# Side-chain changes in a nanobody against an ArsR family regulator

The target was an ArsR family transcriptional regulator from unclassified Candidatus Bathyarchaeota.

Target sequence: MNPMNDRLIPITIIETLQRSGALEFDSLYKAVSKFHGELDERLFEDYIMDLEIRGLIRVYNMARGKRRVELVK

Starting nanobody, numbered sequentially along the chain: EVQLVESGGGLVQAGGSLRLSCAASGFTVGNYNMGWYRQAPGKQRVVVASIFSDGVPSYANSVKGRFTISRDNAKNTVYLQMNSLKPEDTAVYYCARFVIMVGSLETSWGQGTQVTVSS

Folding the sequences together gives this model.
């Protein structure tokens, strides 16, 4: 089980997107990981999915399997 | 009017301790998510600790085990106990109230208190 028990990671995701605007997924992951130390990418994906399910962010598929992440307006 | 007033900053040697206080007015701290942010010179302001409205704290990895956030609802005050301080903890520390909204994180800030940790 990979519990999502760091409640500051979602805050950092939202603040990063608020400051920078929409980001490519890998860029967002790198920015958040730099602040939160070793952050497993699968766990980061779980935080992203939770925020998307809650309607706080959107994830768009782009060419070559890349993704764009933005705050819901 | 929402006001947040930080105090307790200062100069301290590495390994030392400080306790920051944040006196709030215009709202009840126990009903909101409250946090401490810090901004080192030339860096962006980042969250280091939060106490959520349900009373549950959370910490950035760089401060876990060393910093403790707490609140006293009777005094409408939030605290940050900082132990085992390191030079990299040098920053202006801000008390914040934050609300997660669709499209934004709405944050109210204090004026900040300087913490300087010398080696």
């Amino acid at each position: 089980m990979n519990p999502m028990n760091d409640r500051l990671i979602p805050i950092t995701i939202i603040e990063t997107l608020q400051r920078s605007g929409a980001l490519e997924f890998d860029s967002l992951y790198k920015a958040v990981s730099k602040f939160h130390g070793e952050l497993d990418e699968r766990l980061f994906e779980d935080y992203i999915m939770d925020l998307e399910i809650r309607g706080l962010i959107r994830v768009y598929n782009m060419a070559r399997g890349k993704r764009r992440v933005e705050l819901v307006k | 009017e929402v006001q947040l007033v930080e105090s307790g900053g200062g100069l301290v040697q590495a390994g030392g301790s400080l306790r920051l206080s944040c006196a709030a007015s215009g709202f009840t701290v126990g009903n909101y998510n409250m946090g401490w942010y810090r901004q080192a010179p030339g860096k962006q302001r980042v969250v280091v600790a939060s106490i959520f409205s349900d009373g549950v704290p959370s910490y950035a990895n760089s401060v876990k085990g060393r910093f403790t956030i707490s609140r006293d609802n009777a005094k409408n005050t939030v605290y940050l106990q900082m132990n085992s301080l390191k030079p990299e903890d040098t920053a202006v520390y801000y008390c914040a109230r934050f609300v997660i909204m669709v499209g934004s994180l709405e944050t109210s800030w204090g004026q900040g208190t300087q913490v300087t940790v010398s080696s």

All structures and binding outcomes here were computed predictions, and none was tested by experiment.

1. Changing the binder's serine 58 to arginine, in CDR2, was predicted to impair binding. Ser58 had hydrogen-bonded to the backbone of target Arg7 and rested against target Leu8. The variant could not be placed reliably on the target, so its contacts were unknown, but a long cation may fit poorly so near Arg7. The starting design remained the reference, the best design so far.

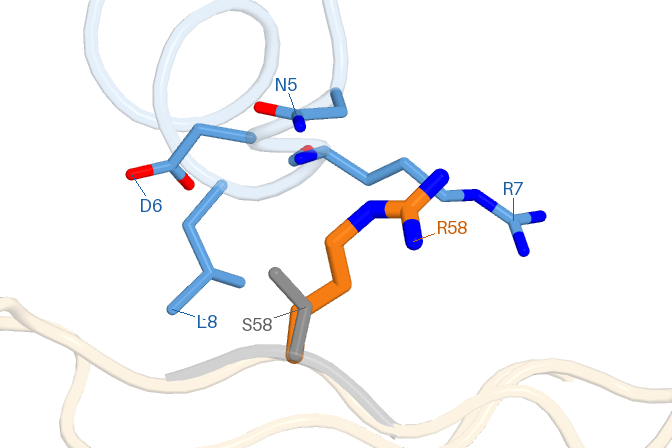
Serine 58 to arginine is overlaid on the reference pose, with the old side chain gray, the new one orange, and target residues including Arg7 and Leu8 blue. Only one of the repeated predictions is pictured each time, with dashes for its possible hydrogen bonds; only those that persist from model to model count as bonds in the text.

2. A variant combining valine 56 to glutamate and serine 58 to tyrosine in CDR2 with leucine 105 to tyrosine in CDR3 was inferior by the score. In the reference, Val56 had grazed target Arg7, while Leu105 lay against target Ile11 and Glu15. No dependable binding geometry emerged. Either tyrosine might have crowded the target helix, but the three effects could not be separated.

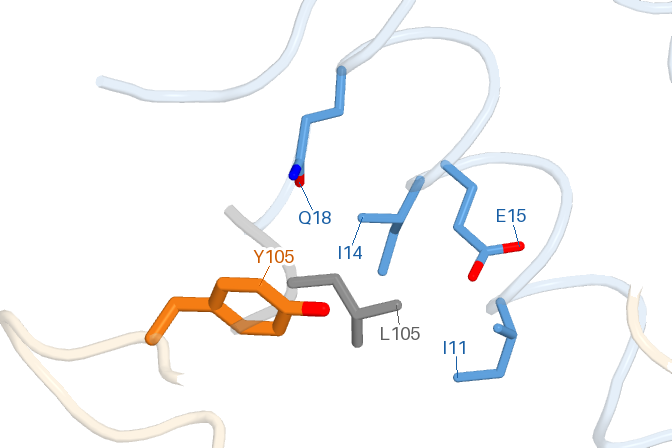
Leucine 105 to tyrosine is overlaid on the reference pose beside target Ile11, Ile14, Glu15 and Gln18.

3. With phenylalanine 98 to serine and glycine 103 to leucine, both in CDR3, predicted affinity was lower. Phe98 had covered target Ile11, and Gly103 had shared a backbone hydrogen bond with target Val72. The variant's placement was uncertain. Serine offers little nonpolar surface and leucine restricts the backbone more than glycine, so either could have been responsible.

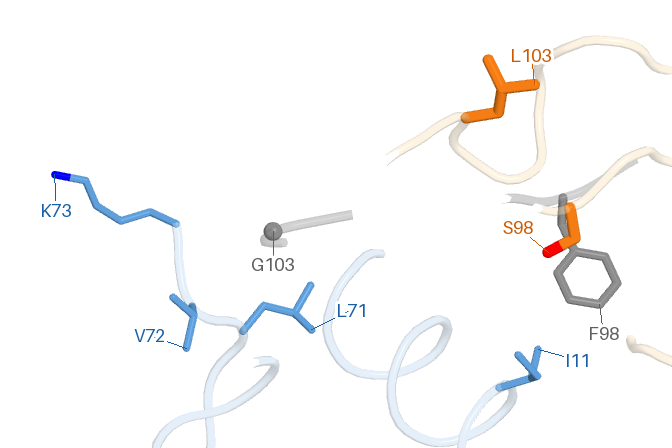
Phenylalanine 98 to serine and glycine 103 to leucine appear on the reference pose near target Ile11 and Val72.

4. The variant carrying glycine 30 to isoleucine in CDR1, plus isoleucine 100 to tryptophan and methionine 101 to arginine in CDR3, was predicted to bind more weakly. Only Ile100 had been well engaged, against target Ile11 and Leu56; Met101 skimmed Leu56, and Gly30 had no consistent partner. Disruption of that nonpolar patch was plausible, though the modelled complex was too uncertain to show it.

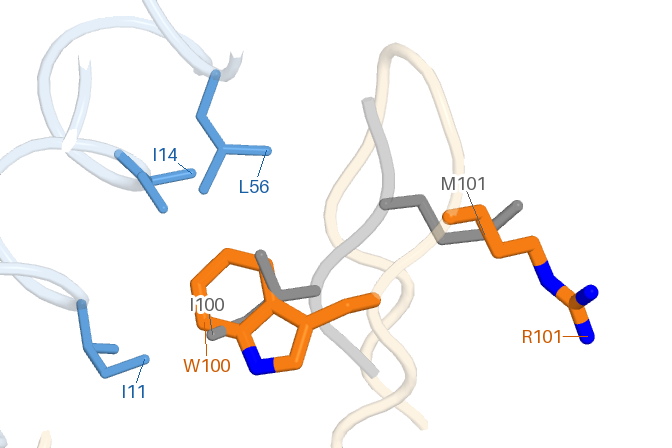
Isoleucine 100 to tryptophan and methionine 101 to arginine appear on the reference pose with target Ile11, Ile14 and Leu56.

5. Phenylalanine 52 to aspartate in CDR2, together with methionine 101 to phenylalanine in CDR3, lowered predicted affinity. The Phe52 ring had leaned on target Arg7. Aspartate could in principle pair with that arginine, but no trustworthy pose supported such an exchange.

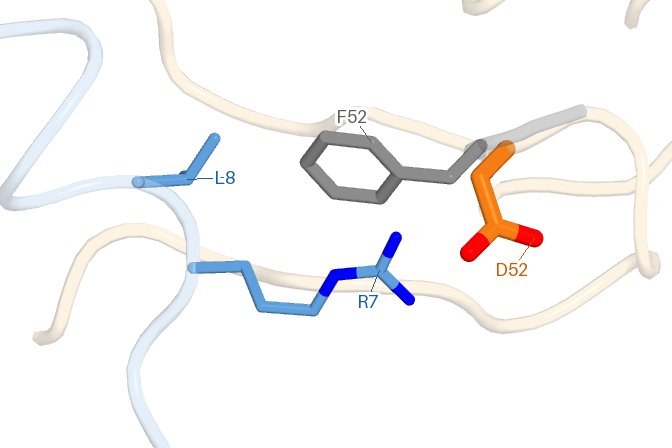
Phenylalanine 52 to aspartate is overlaid on the reference pose near target Arg7 and Leu8.

6. Leucine 105 to isoleucine, in CDR3, was predicted to improve binding. Ile105 kept the contacts with target Ile11 and Glu15 and the backbone hydrogen bond to target Gln18, and it also reached target Ile14. Moving the side-chain branch closer to the backbone apparently suited this helical face. Elsewhere, target Ile11 gained binder Phe52 and lost binder Ile100, while binder Asn61 lost its packing against target His36 and binder Lys64 its salt bridge to target Asp6. This variant became the reference.

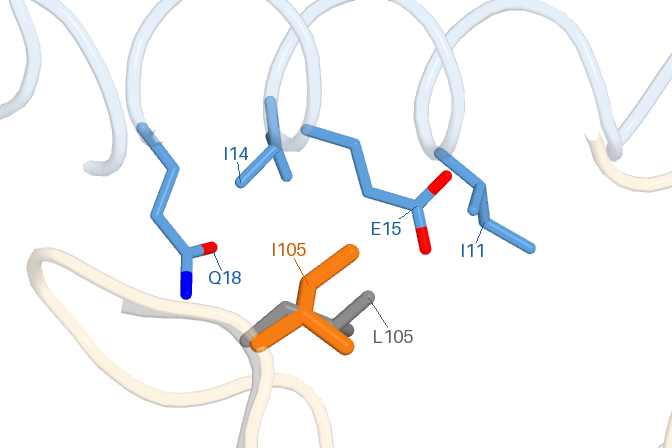
Leucine 105 to isoleucine is shown with target Ile11, Ile14, Glu15 and Gln18.

7. Serine 58 to histidine and tyrosine 59 to tryptophan, both in CDR2, made a variant far inferior by the score. Ser58 had sat against target Leu8, with Tyr59 brushing target Asp6 and Leu8. No reliable pose was found, as with arginine or tyrosine at 58, which hinted at limited room there without clearing Trp59 of blame.

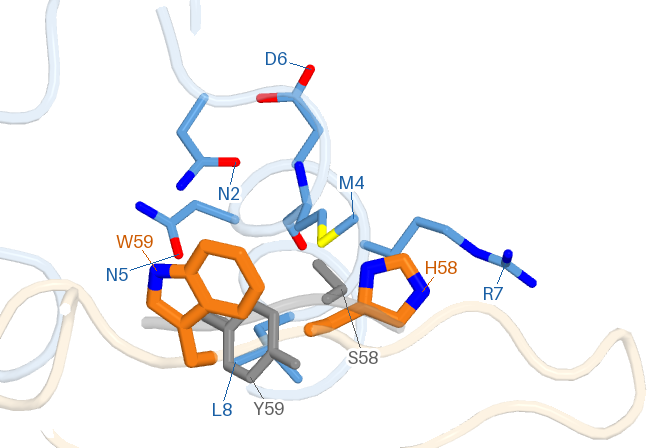
Serine 58 to histidine and tyrosine 59 to tryptophan are shown near target Asp6, Arg7 and Leu8.

8. After the single change of phenylalanine 52 to glutamate, predicted affinity was much lower. The CDR2 ring had contacted both Arg7 and Ile11 of the target, and without it the binder had no well-defined placement. This reference may have depended on that nonpolar contact.

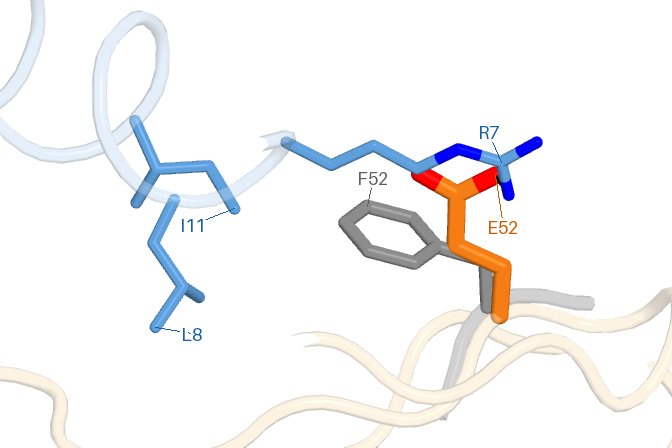
Phenylalanine 52 to glutamate is shown with target Arg7, Leu8 and Ile11.

9. Pairing phenylalanine 52 to valine with phenylalanine 98 to tryptophan was predicted to impair binding severely. Both original rings had touched target Ile11, one from CDR2 and one from CDR3. Shrinking one while enlarging the other may have spoiled the fit, although the new contacts could not be established.

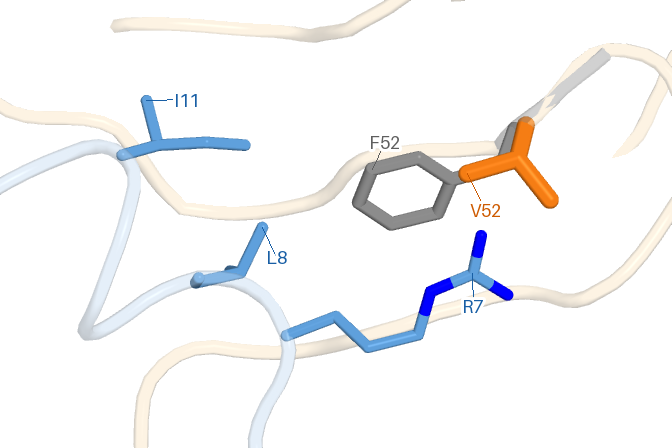
Phenylalanine 52 to valine appears on the reference pose beside target Arg7, Leu8 and Ile11.

10. With serine 58 to arginine in CDR2, and glycine 103 to lysine and serine 104 to glutamate in CDR3, the nanobody was predicted to bind far more weakly. No convincing complex emerged. Arg58 had already been unfavorable alone, and replacing Gly103 put the backbone bond to target Val72 at risk. Ser104 had only skimmed target Ile14 and Gln18.

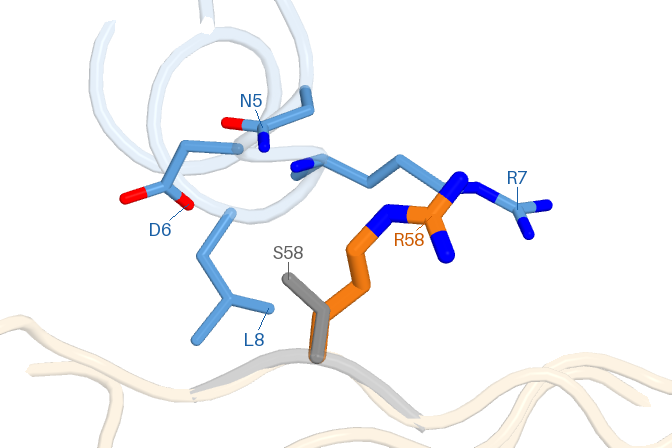
Serine 58 to arginine is overlaid on the reference pose near target Asn5, Asp6, Arg7 and Leu8.

11. Serine 104 to glycine and threonine 107 to tyrosine, both in CDR3, gave much higher predicted affinity. Thr107 had lacked a steady partner, whereas Tyr107 lay against target Glu15 and hydrogen-bonded to it. Gly104 stayed peripheral, near target Ile14, Gln18 and Leu71. Binder Val47 and Ala60 also gained contact with target Phe35, and binder Ser58 bonded to target Asp6. Tyrosine's reach, glycine's flexibility or both may have helped, and both changes passed into the new reference.

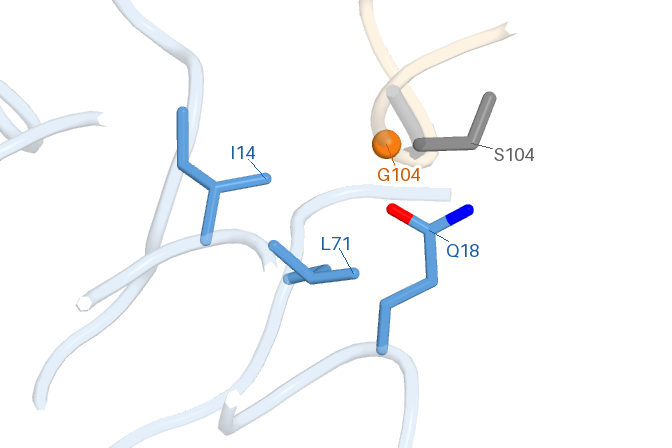
Serine 104 to glycine is shown with target Ile14, Gln18 and Leu71.

12. The combination of tyrosine 59 to methionine in CDR2 and isoleucine 100 to tryptophan in CDR3 was inferior by the score. Position 59 still only grazed target Leu8. Trp100 kept target Ile11 and reached Pro10 and Ile14, but gave up Leu56. Binder Ser58 lost its bond to target Asp6, and binder Asn61 exchanged packing against target His36 for a bond to its backbone. Wider contact from a larger ring did not ensure a better prediction.

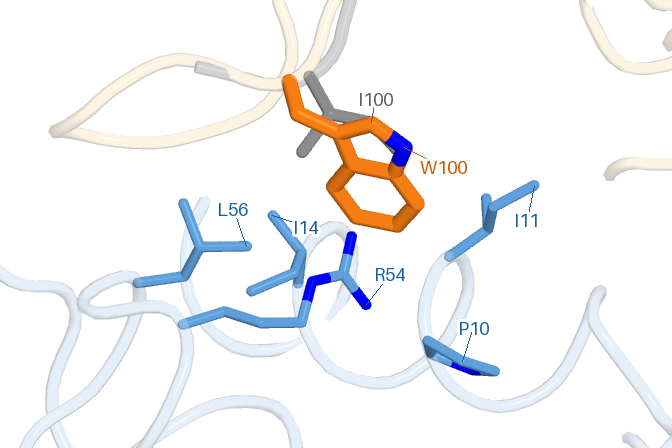
Isoleucine 100 to tryptophan is shown among target Pro10, Ile11, Ile14, Arg54 and Leu56.

13. A variant with phenylalanine 52 to glutamate in CDR2, plus valine 99 to asparagine and valine 102 to arginine in CDR3, was predicted to bind more tightly. Glu52 lost target Ile11 but stayed against target Arg7 and formed a salt bridge with it. Position 99 made no steady contact before or after, and Arg102 traded packing against target Val72 for glancing contacts in that area. Binder Val56 settled against Arg7 and binder Asn61 bonded to the target His36 backbone, while binder Ser58 and Ile100 released target Asp6 and Ile11, respectively. Glu52 had been very costly in variant 8, so its effect probably depended on its companion changes or on the newer Gly104 and Tyr107. All three changes entered the reference.

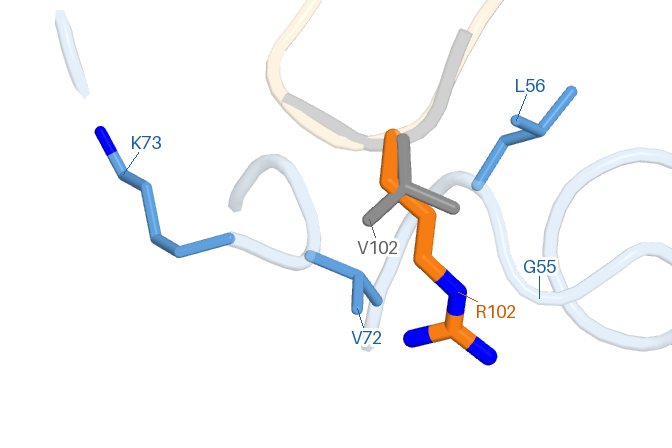
Valine 102 to arginine is shown with target Gly55, Leu56, Val72 and Lys73.

14. Isoleucine 100 to aspartate, in CDR3, sharply lowered predicted affinity. Asp100 retained the contact with target Leu56, added target Ile14 and formed a salt bridge with target Arg54, so the contacts alone did not explain the result. Stripping water from a carboxylate among nonpolar residues may have cost more than the ion pair returned.

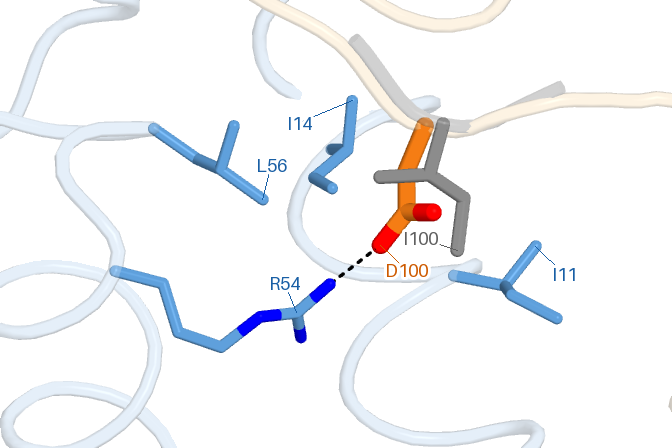
Isoleucine 100 to aspartate is shown with target Ile11, Ile14, Arg54 and Leu56.

15. Changing glycine 103 to aspartate, in CDR3, was predicted to impair binding greatly. The backbone hydrogen bond to target Val72 disappeared, leaving Asp103 only brushing target Leu71 and Lys73. Binder Asn61 also lost its bond to target His36. Having no side chain, glycine probably allowed the close approach or loop shape needed for the two backbones to pair.

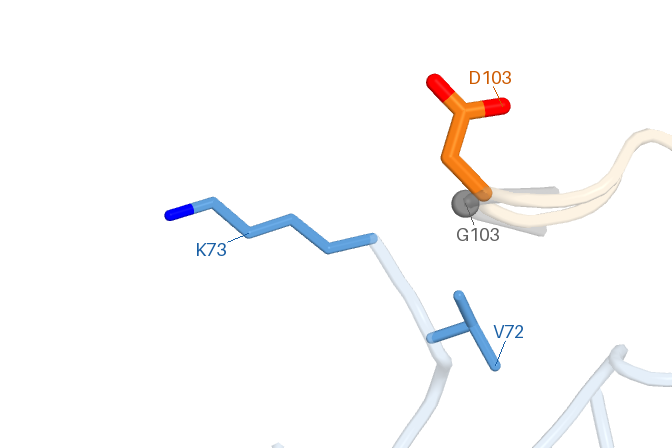
Glycine 103 to aspartate is shown beside target Val72 and Lys73.

16. Isoleucine 100 to tryptophan, glycine 104 to serine and tyrosine 107 to threonine, all in CDR3, produced a variant far inferior by the score. Trp100 left target Leu56 for Pro10 and Ile11, Ser104 remained peripheral, and Thr107 made no hydrogen bond to target Glu15. Binder Val47 and Ala60 lost target Phe35, and binder Gly103 lost its bond to target Val72. This fitted the value of the pair introduced in variant 11, though tryptophan may have shared the blame.

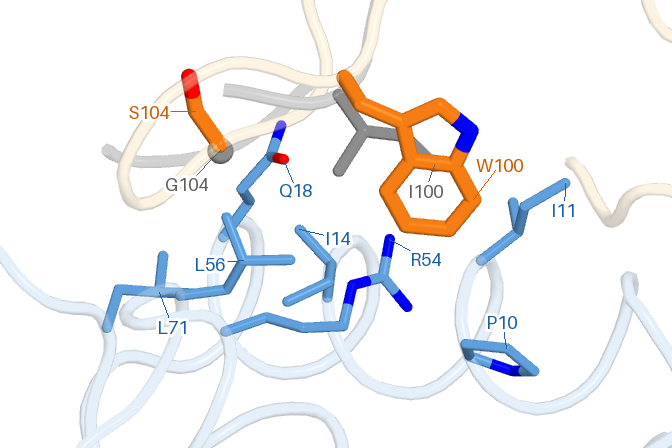
Isoleucine 100 to tryptophan and glycine 104 to serine are shown near target Pro10, Ile11, Ile14, Gln18 and Leu56.

17. With aspartate 54 to tryptophan, in CDR2, the binder was predicted to bind much more weakly. Asp54 had formed a salt bridge with target Arg7, whereas Trp54 found no stable partner. Binder Val56 also lost Arg7, and binder Asn61 lost its bond to target His36. The acid likely helped hold this loop against the arginine.

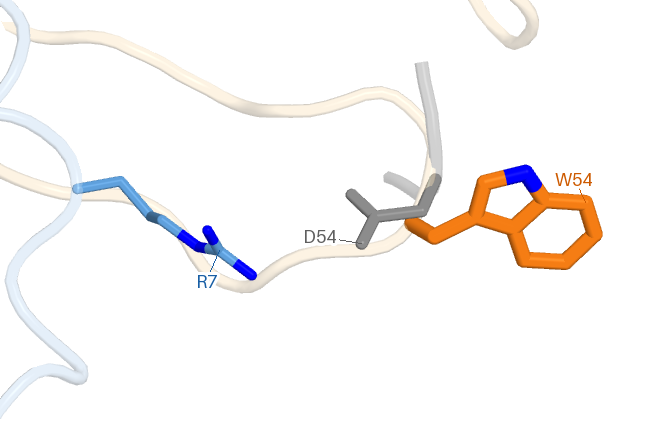
Aspartate 54 to tryptophan is shown with target Arg7.

18. Tyrosine 59 to methionine in CDR2, with glycine 104 to threonine and isoleucine 105 to threonine in CDR3, left predicted affinity far lower. Met59 remained marginal and Thr104 had no steady contact. Thr105 hydrogen-bonded to target Gln18 but no longer covered target Ile11, Ile14 and Glu15, and binder Ala60 lost target Phe35. New contacts from binder Ile100 to Ile11 and Ile14, and from binder Tyr107 to Gln18, did not compensate. Lost nonpolar packing at 105 was a likely cause, though it was not isolated.

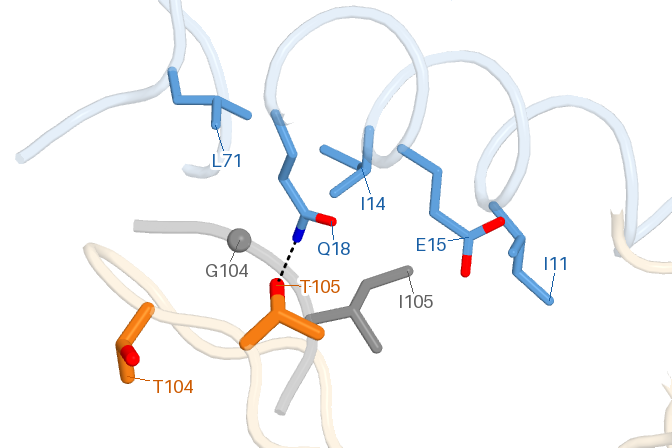
Isoleucine 105 to threonine and glycine 104 to threonine are shown near target Ile11, Ile14, Glu15 and Gln18.

19. Aspartate 54 to tyrosine in CDR2 and arginine 102 to threonine in CDR3 were together predicted to impair binding strongly. Thr102 sat more closely against target Val72 and Lys73 than arginine had. Tyr54, however, made no steady contact, and target Arg7 lost both that salt bridge and its contact with binder Val56. The resemblance to variant 17 pointed to the missing acid.

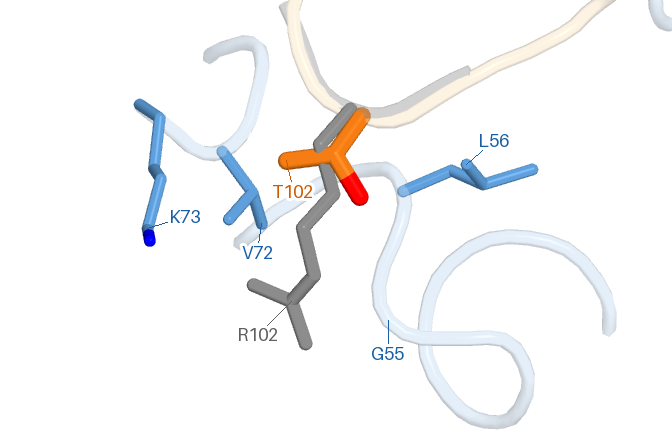
Arginine 102 to threonine is shown with target Gly55, Leu56, Val72 and Lys73.

The best design was variant 13, far superior to the start by the score and with a confidently predicted interface. It carried Glu52, Asn99, Arg102, Gly104, Ile105 and Tyr107.

Final sequence: EVQLVESGGGLVQAGGSLRLSCAASGFTVGNYNMGWYRQAPGKQRVVVASIESDGVPSYANSVKGRFTISRDNAKNTVYLQMNSLKPEDTAVYYCARFNIMRGGIEYSWGQGTQVTVSS

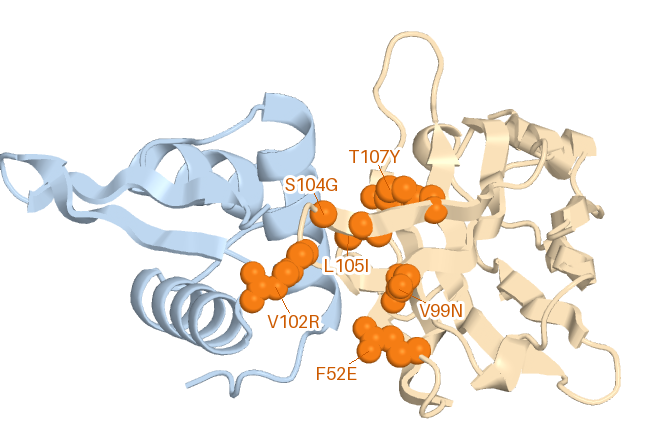
The final complex is shown with the target pale blue, the binder pale orange, and side chains that differ from the start as orange spheres.

The predictions favored a binder that met the target's Ile11, Ile14 and Leu56 with well-fitted nonpolar side chains: phenylalanine at 98 and isoleucine at 100 and 105. They also favored glycine at 103 for backbone pairing with target Val72, and tyrosine at 107 reaching target Glu15, though that tyrosine was only ever tested alongside Gly104. Target Arg7 was best served by aspartate at 54, with glutamate at 52 acceptable only in the later combination. A small serine at 58 suited the space beside target Leu8.

The binder's framework carried part of the modelled interface too, although these positions were never varied. Tyr37 bonded to target Glu15, Gln44 to target Arg19 and Asn61 to the backbone of target His36, while Val46, Val47 and Ala60 gathered around target Phe35.

The predictions argued against bulky residues at 58, aromatic rings in place of Asp54, tryptophan or aspartate at 100, a side chain at 103 and threonine at 105, with the caution that several of these appeared only in combination. Overall, they favored acids facing target Arg7, hydrogen-bond donors facing target Glu15, and nonpolar side chains over the patch around target Ile11.